Nanobody replacements against GABA(A) receptor associated protein

An arginine on a strand of GABA(A) receptor associated protein was the landmark of this site, offering both a positive charge and a long side chain to pack against. Around it lay two loop aspartates, a hydrophobic patch formed by strand, loop and helix residues, and several more basic side chains.

Target sequence: MKFMYKEEHPFEKRRSEGEKIRKKYPDRVPVIVEKAPKARIGDLDKKKYLVPSDLTVGQFYFLIRKRIHLRAEDALFFFVNNVIPPTSATMGLLYQEHHEEDFFLYIAYSDESVYGDVLKDV

Starting nanobody: QLQLVESGGGLVQAGGSLRLSCTASGSIFSAGWFRQGPGKEREFVAYIFIRGGRTYYADSVKGRFTISRDNAKNTLYLQMNSLKSEDTAVYYCAAYGPDNPLDDVWGKGTRVTVSS

Here is the predicted structure of the unmutated complex.
């Protein structure tokens, strides 16, 4: 999956920051949240979040919906490594299983249940 | 806007006990304690998830400190037992509220001094 955060921040700076966050704040996980390519949905005001590790994915959906001002009928899907994570999982478990070598968890969001065709090269 | 006020700090002898309180101006989602000792960076102490009651502790305080909450009073507690000189610090409460749960709020801190 393609993230603008990675284009805007060199790997060494991301890794240094992510490692520092994890050591200083073991109660939370560093997460990058970006809109999926070509998704027709509102933007977030920032990309980097320190998320309580016990927060469920379902609770995180609710928080993101509120932050991008979605109506109750609007769809929202999260993608981690091109799959939709289970809503009952904690953000801490999701981080443990899917964080990258820079110590960040990367989540794309979309109004569609399939991550865009442009990223189907595998 | 969520506001946090710490209290209960003071001077205590090594081996003694002290209970810190953090009173929130509204409901909190999850909360914890951090501390900053003289000449040191702020460090994690303890955390509690408001629903479910799961707790986390820094290794340096496990078995000595207990975090708890009283939801009716919107109050978080830190019971500190078997205090050591290295526990001397300003203790900060930090919490996430339900209206802005991706941005935490911090109190001004309460000072704890442990004399040997």
């Amino acid at each position: 999956m393609k993230f603008m955060y990675k284009e805007e921040h060199p790997f060494e700076k991301r890794r240094s920051e992510g490692e520092k966050i994890r050591k200083k704040y073991p109660d939370r996980v560093p997460v990058i949240v970006e809109k999926a390519p070509k998704a027709r949905i509102g933007d977030l005001d920032k990309k980097k979040y320190l998320v309580p590790s016990d927060l469920t994915v379902g609770q995180f959906y609710f928080l993101i919906r509120k932050r991008i001002h979605l109506r109750a009928e609007d769809a929202l899907f999260f993608f981690v490594n091109n799959v939709i994570p289970p809503t009952s999982a904690t953000m801490g478990l999701l981080y443990q299983e899917h964080h990258e070598e820079d110590f960040f968890l990367y989540i794309a969001y979309s109004d569609e249940s399939v991550y865009g065709d442009v990223l189907k090269d595998v | 806007q969520l506001q946090l006020v710490e209290s209960g700090g003071g001077l205590v002898q090594a081996g003694g006990s002290l209970r810190l309180s953090c009173t929130a101006s509204g409901s909190i989602f999850s909360a914890g304690w951090f501390r900053q000792g003289p000449g040191k960076e702020r460090e994690f102490v303890a955390y509690i998830f408001i629903r479910g009651g799961r707790t986390y502790y820094a290794d340096s305080v496990k078995g000595r400190f207990t975090i708890s909450r009283d939801n009716a009073k919107n109050t978080l507690y830190l019971q500190m037992n078997s205090l050591k000189s290295e526990d001397t610090a300003v203790y900060y409460c930090a919490a996430y509220g339900p209206d802005n749960p991706l941005d935490d709020v911090w109190g001004k801190g309460t000072r704890v001094t442990v004399s040997s």

Residues are numbered sequentially along each chain, without an antibody numbering scheme. Every structure and outcome here was computed from models of the complex, and none was measured.

In the starting model, that arginine, target R28, met Y96 and D104 from the nanobody's CDR3. Binder L102 lay against target Y49, F60 and L63, while binder F49 and R54 in CDR2 met target D54. Framework residues covered the target stretch from K24 to D27. Each candidate was made from the best design so far, the incumbent, and compared with it.

1. F49N, in the binder's CDR2, scored below the starting design. The phenylalanine had packed against target D54, and with asparagine the complex could not be modelled with confidence. A small amide can hydrogen bond to an aspartate, but it probably could not replace the broad surface of the ring.

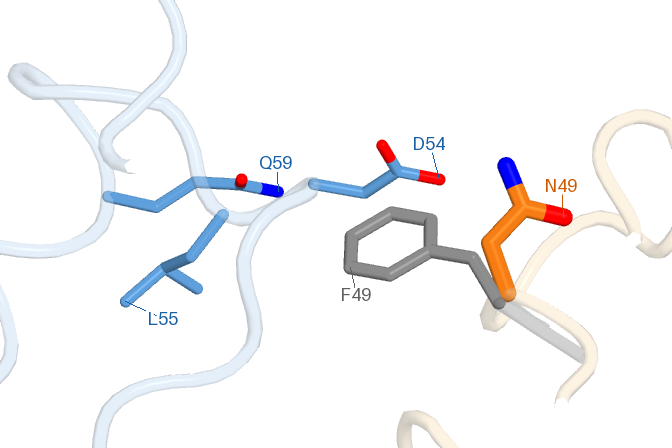
Binder F49N is laid onto the earlier design's pose, with the old side chain gray, the new one orange and target D54, L55 and Q59 blue. Throughout, dashed lines are the polar contacts of just the one model drawn; the text goes by what most predictions agree on, which may be fewer bonds.

2. With G97P in CDR3, the candidate came out behind in the prediction. The glycine had made no consistent contact with the target, and the proline variant had no reliable placement, so contacts did not explain the result. Proline restricts the backbone, which may have been awkward in the loop as it then stood.

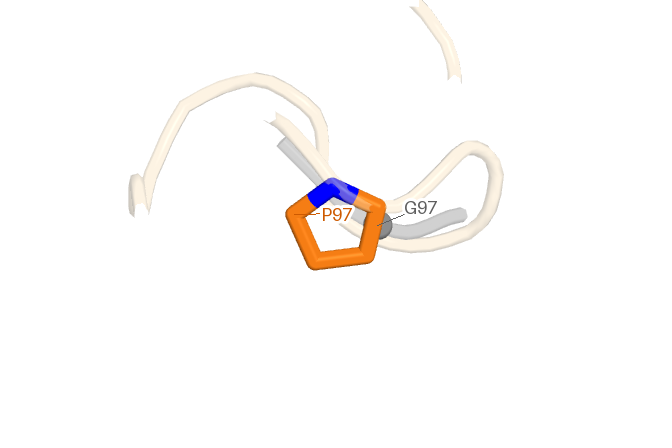
Binder G97P is shown with no target residue near enough to draw.

3. The pair F29V and R54H was expected to give a weaker binder. In CDR1, binder F29 had rested on target L55 and Q59, while binder R54 had formed a salt bridge with target D54. Valine has less reach than phenylalanine, and histidine is shorter than arginine and mostly neutral. Either loss could have been why no dependable pose emerged.

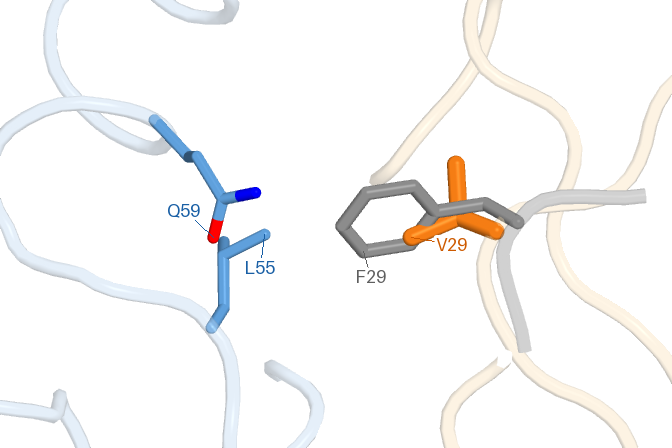
Binder F29V is overlaid on the earlier design's pose beside target L55 and Q59.

4. F49L scored below the incumbent. Leucine kept the hydrophobic character of the binder ring that had lain against target D54, yet the model could not settle on a complex. Together with the asparagine result, this suggested that the position needed the size or flat face of an aromatic ring.

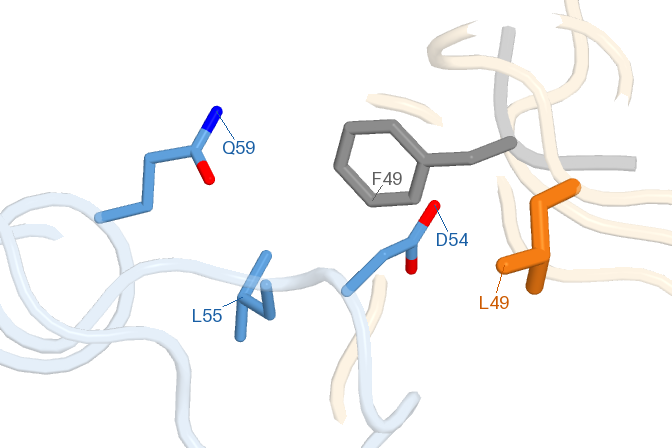
Binder F49L appears with target D54, L55 and Q59.

5. A candidate combining S30D and Y96Q came out behind in the prediction. Binder S30 had only grazed target P52, whereas binder Y96 had packed against target R28 and P52 and hydrogen bonded to R28 and the backbone of L50. The variant's placement was uncertain. Losing the ring seemed the likelier cause, although the new charge in CDR1 could not be excluded.

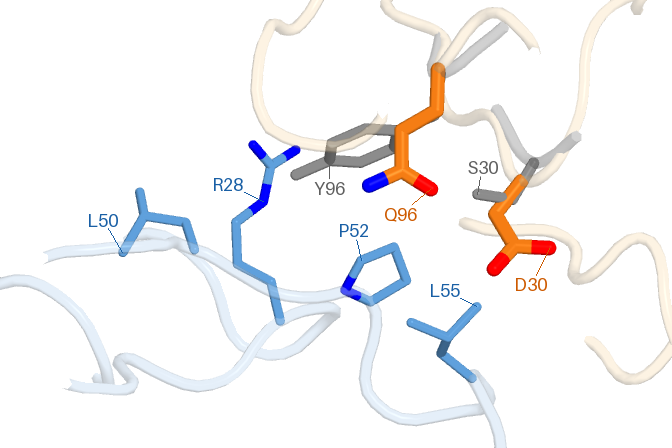
Binder Y96Q and S30D are laid onto the earlier design's pose with target R28, L50, P52 and L55.

6. D104Q, near the end of CDR3, was expected to make the nanobody a weaker binder. The aspartate had formed a salt bridge with target R28, and no trustworthy pose was found with glutamine. An amide can still accept hydrogen bonds from arginine, so the negative charge was probably what mattered, though the side chain also grew longer.

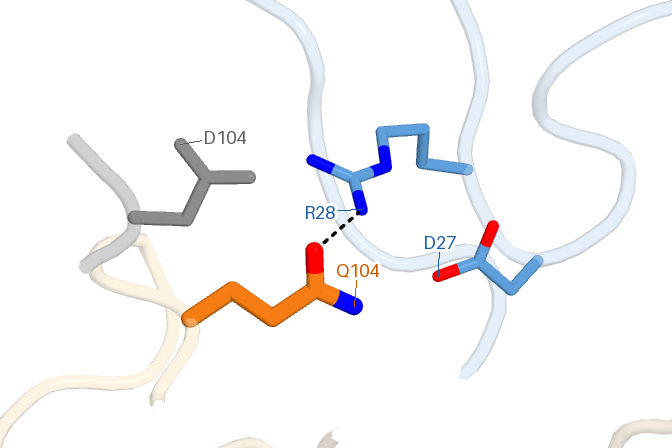
Binder D104Q is shown beside target D27 and R28.

7. Y56F together with Y96S scored below the incumbent, which was still the starting design. Binder Y56 had made only glancing contact with target D54 and lost just a hydroxyl. Serine at binder position 96 removed the whole ring that had lain against target R28 and P52. That was the more drastic replacement, but the complex was poorly defined and the two effects could not be separated.

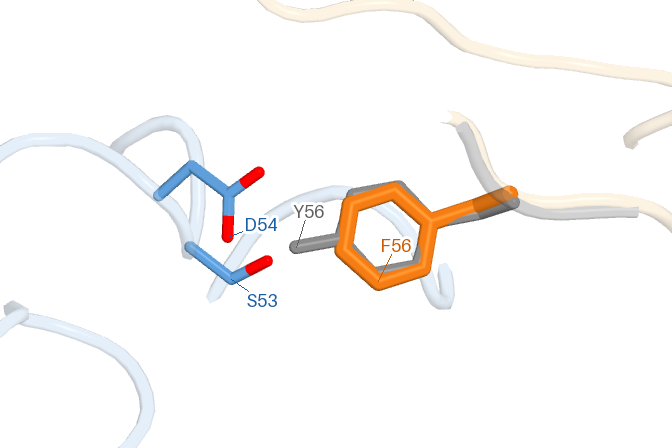
Binder Y56F is superimposed on the earlier design's pose near target S53 and D54.

8. Y96F came out ahead in the prediction and became the incumbent. Phenylalanine kept the packing against target R28 and P52 while giving up the hydrogen bonds to R28 and the L50 backbone. The ring therefore appeared to be the useful part of the tyrosine. A partly buried hydroxyl must shed water, and its hydrogen bonds here may not have repaid that cost.

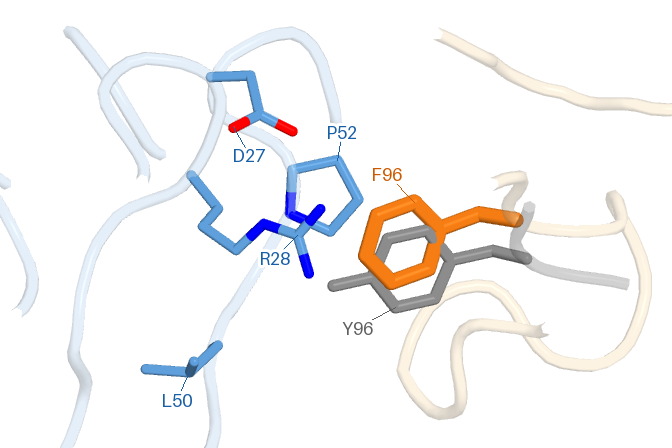
Binder Y96F is drawn among target D27, R28, L50 and P52.

9. F49Y scored about level with the incumbent and was not carried forward. The binder's new tyrosine packed against target D54 as phenylalanine had, and neighboring binder I50 gained a backbone hydrogen bond to the same aspartate. This fitted a preference for an aromatic ring at that position, with no net benefit from a hydroxyl.

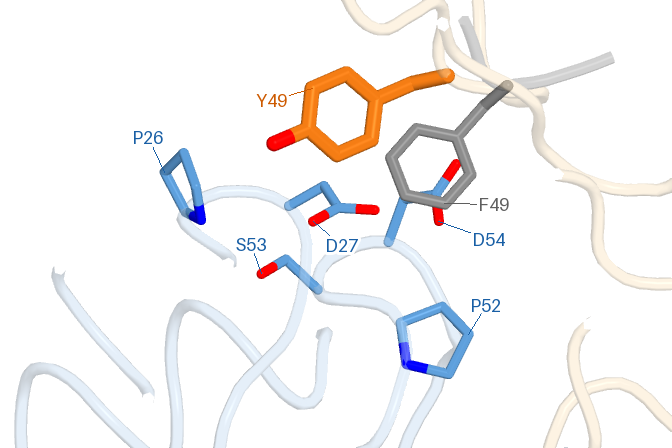
Binder F49Y is shown with target P26, D27, P52, S53 and D54.

10. G97P combined with D103E was expected to give a stronger binder, and both replacements were kept. Binder E103 made the salt bridge to target R67 that D103 had made, and P97, like the glycine, had no persistent target contact. Elsewhere, binder F29 gained packing against target D54, while binder W106 lost its contact with target Y25. Proline alone had scored lower in the starting design, so its effect may have depended on F96 or E103. Alternatively, the longer glutamate may have outweighed a continuing cost of the proline.

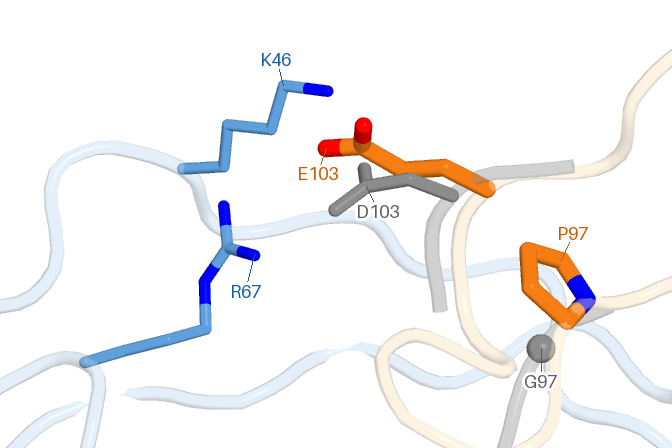
Binder D103E and G97P appear with target K46 and R67.

11. The candidate carrying F29L and Y47K scored below the new incumbent. Binder F29 had covered target P52, D54 and L55, but leucine merely brushed L55. At the edge of CDR2, binder Y47 had packed against and hydrogen bonded to target D27. Lysine kept that packing, bonded to the D27 backbone and formed a salt bridge with target D54, while binder R54 lost its own bridge to that residue. The lysine may thus have only exchanged one ion pair for another as the leucine gave up surface.

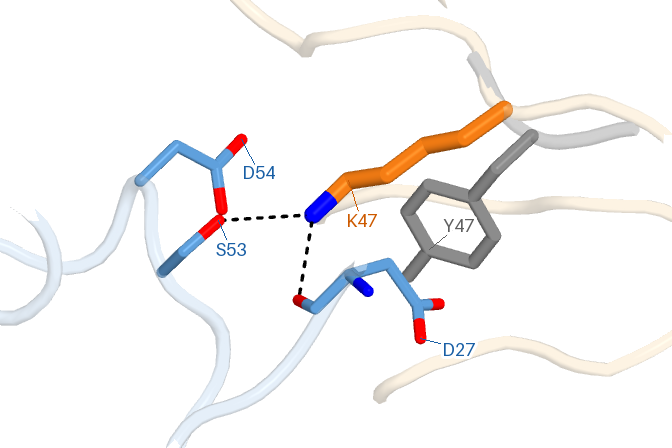
Binder Y47K is drawn beside target D27, S53 and D54.

12. Y47F with F96I came out far behind in the prediction. The first replacement removed the binder hydroxyl available to bond with target D27, and the second put a branched aliphatic side chain where a ring had met target R28 and P52. No credible pose resulted. Isoleucine cannot offer arginine an aromatic face, which was a plausible cause, but neither replacement was tested alone.

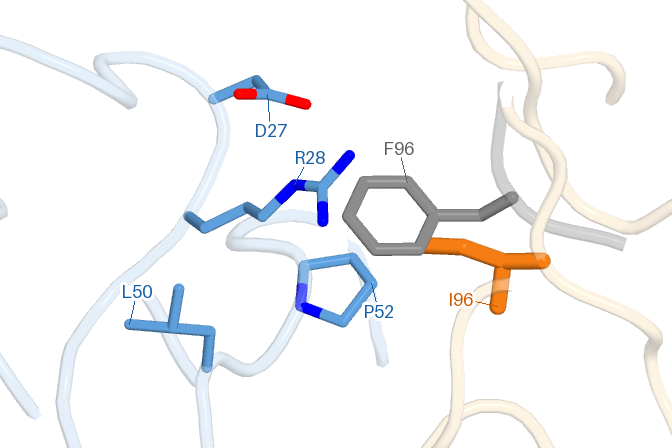
Binder F96I is shown among target D27, R28, L50 and P52.

13. P98Y, in CDR3, scored far above the incumbent and was carried forward. Neither proline nor tyrosine held a steady contact with the target, but binder W106 regained its packing against target Y25. Direct contacts at the replaced position therefore did not explain the gain. Removing the second of two consecutive prolines may have let the loop and adjoining framework sit more comfortably.

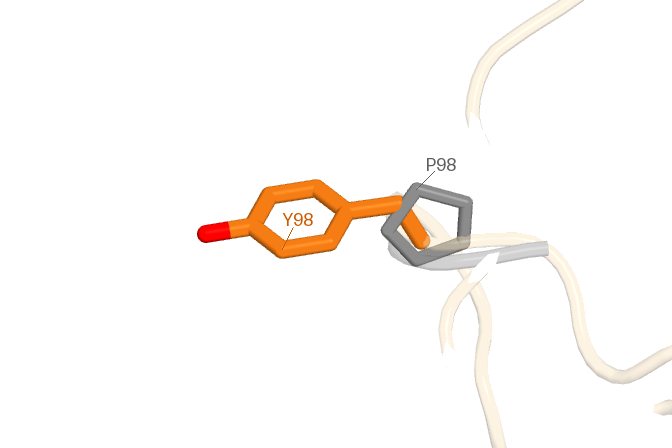
Binder P98Y is shown without target residues, none being close enough to draw.

14. With Y47R, the nanobody was expected to be a far weaker binder. Tyrosine had packed against target D27, and arginine kept that contact and added a salt bridge, so the contacts alone did not account for the drop. The cost of desolvating and ordering a flexible, charged side chain may have exceeded the value of the ion pair. That reading also fitted the earlier candidate with lysine here.

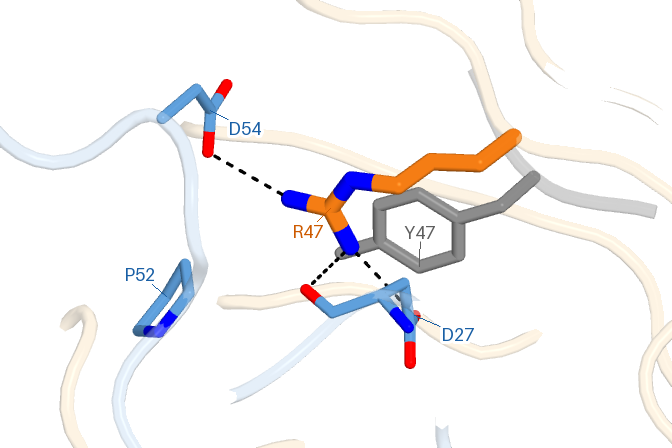
Binder Y47R appears beside target D27, P52 and D54.

15. R51Y and D104K together scored far below the incumbent. In CDR2, binder R51 had made a backbone hydrogen bond to target D54 and packed against D54 and T90, while binder D104 had paired with target R28. The variant could not be placed reliably. Lysine would have set a positive charge against R28, a likely penalty given the D104Q result, although the bulky tyrosine may also have contributed.

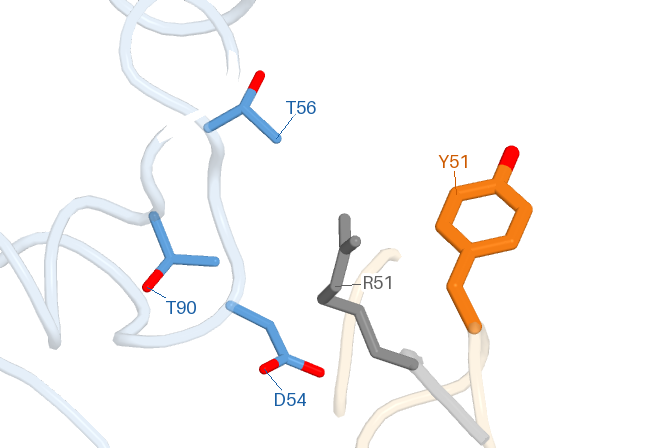
Binder R51Y is laid onto the earlier design's pose with target D54, T56 and T90.

16. F96E left the candidate far behind in the prediction. The binder's ring had packed against target R28 and P52, and with glutamate no convincing complex was obtained. An acid might seem a natural partner for R28, but binder D104 already supplied one. Position 96 apparently needed a flat, largely nonpolar surface instead.

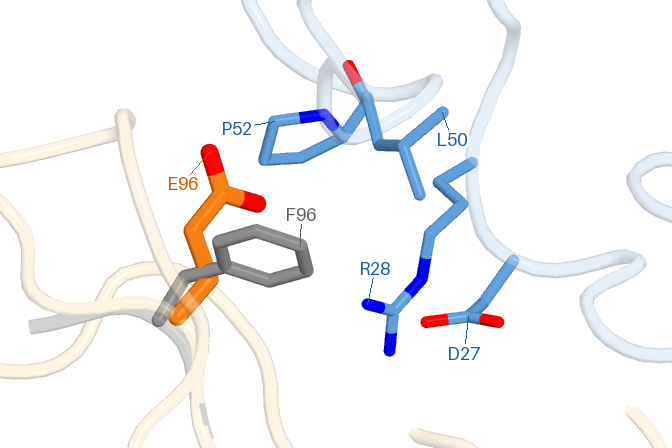
Binder F96E is drawn with target D27, R28, L50 and P52.

The best design overall was candidate 13, which carried Y96F, G97P, P98Y and D103E, all in CDR3. It scored far above the starting nanobody, and its interface was predicted with confidence.

Final sequence: QLQLVESGGGLVQAGGSLRLSCTASGSIFSAGWFRQGPGKEREFVAYIFIRGGRTYYADSVKGRFTISRDNAKNTLYLQMNSLKSEDTAVYYCAAFPYDNPLEDVWGKGTRVTVSS

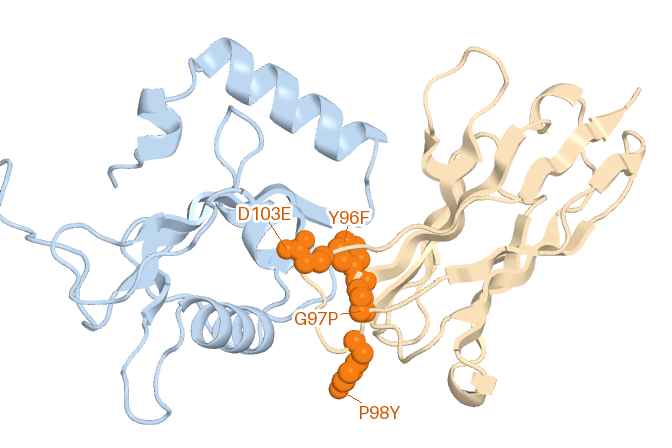
The whole final complex is shown with the target pale blue, the binder pale orange and the side chains that differ from the start as orange spheres.

Against this target, the predictions favored a binder that met R28 with both a ring and an acid: phenylalanine at binder position 96, also resting on target P52, and aspartate at 104. Around target D54 they favored phenylalanine or tyrosine at binder position 49. Binder F29, R51 and R54 also met that aspartate, though they were replaced only in pairs of edits, which left their separate importance uncertain. Beside target D27, tyrosine remained the preferred residue at binder position 47.

In the best model, binder E103 bridged to target K46 and R67, and tyrosine was strongly favored over proline at binder position 98, next to P97, apparently for indirect reasons. Binder P101 and L102 covered the hydrophobic patch around target L63, binder F34, F44 and W106 covered target Y25 and P26, and binder E41 paired with target K24, although these residues were never varied. The predictions argued against nonaromatic side chains at binder positions 49 and 96, against losing the negative charge at 104, and against placing a positive charge at 47, even where it made a new salt bridge.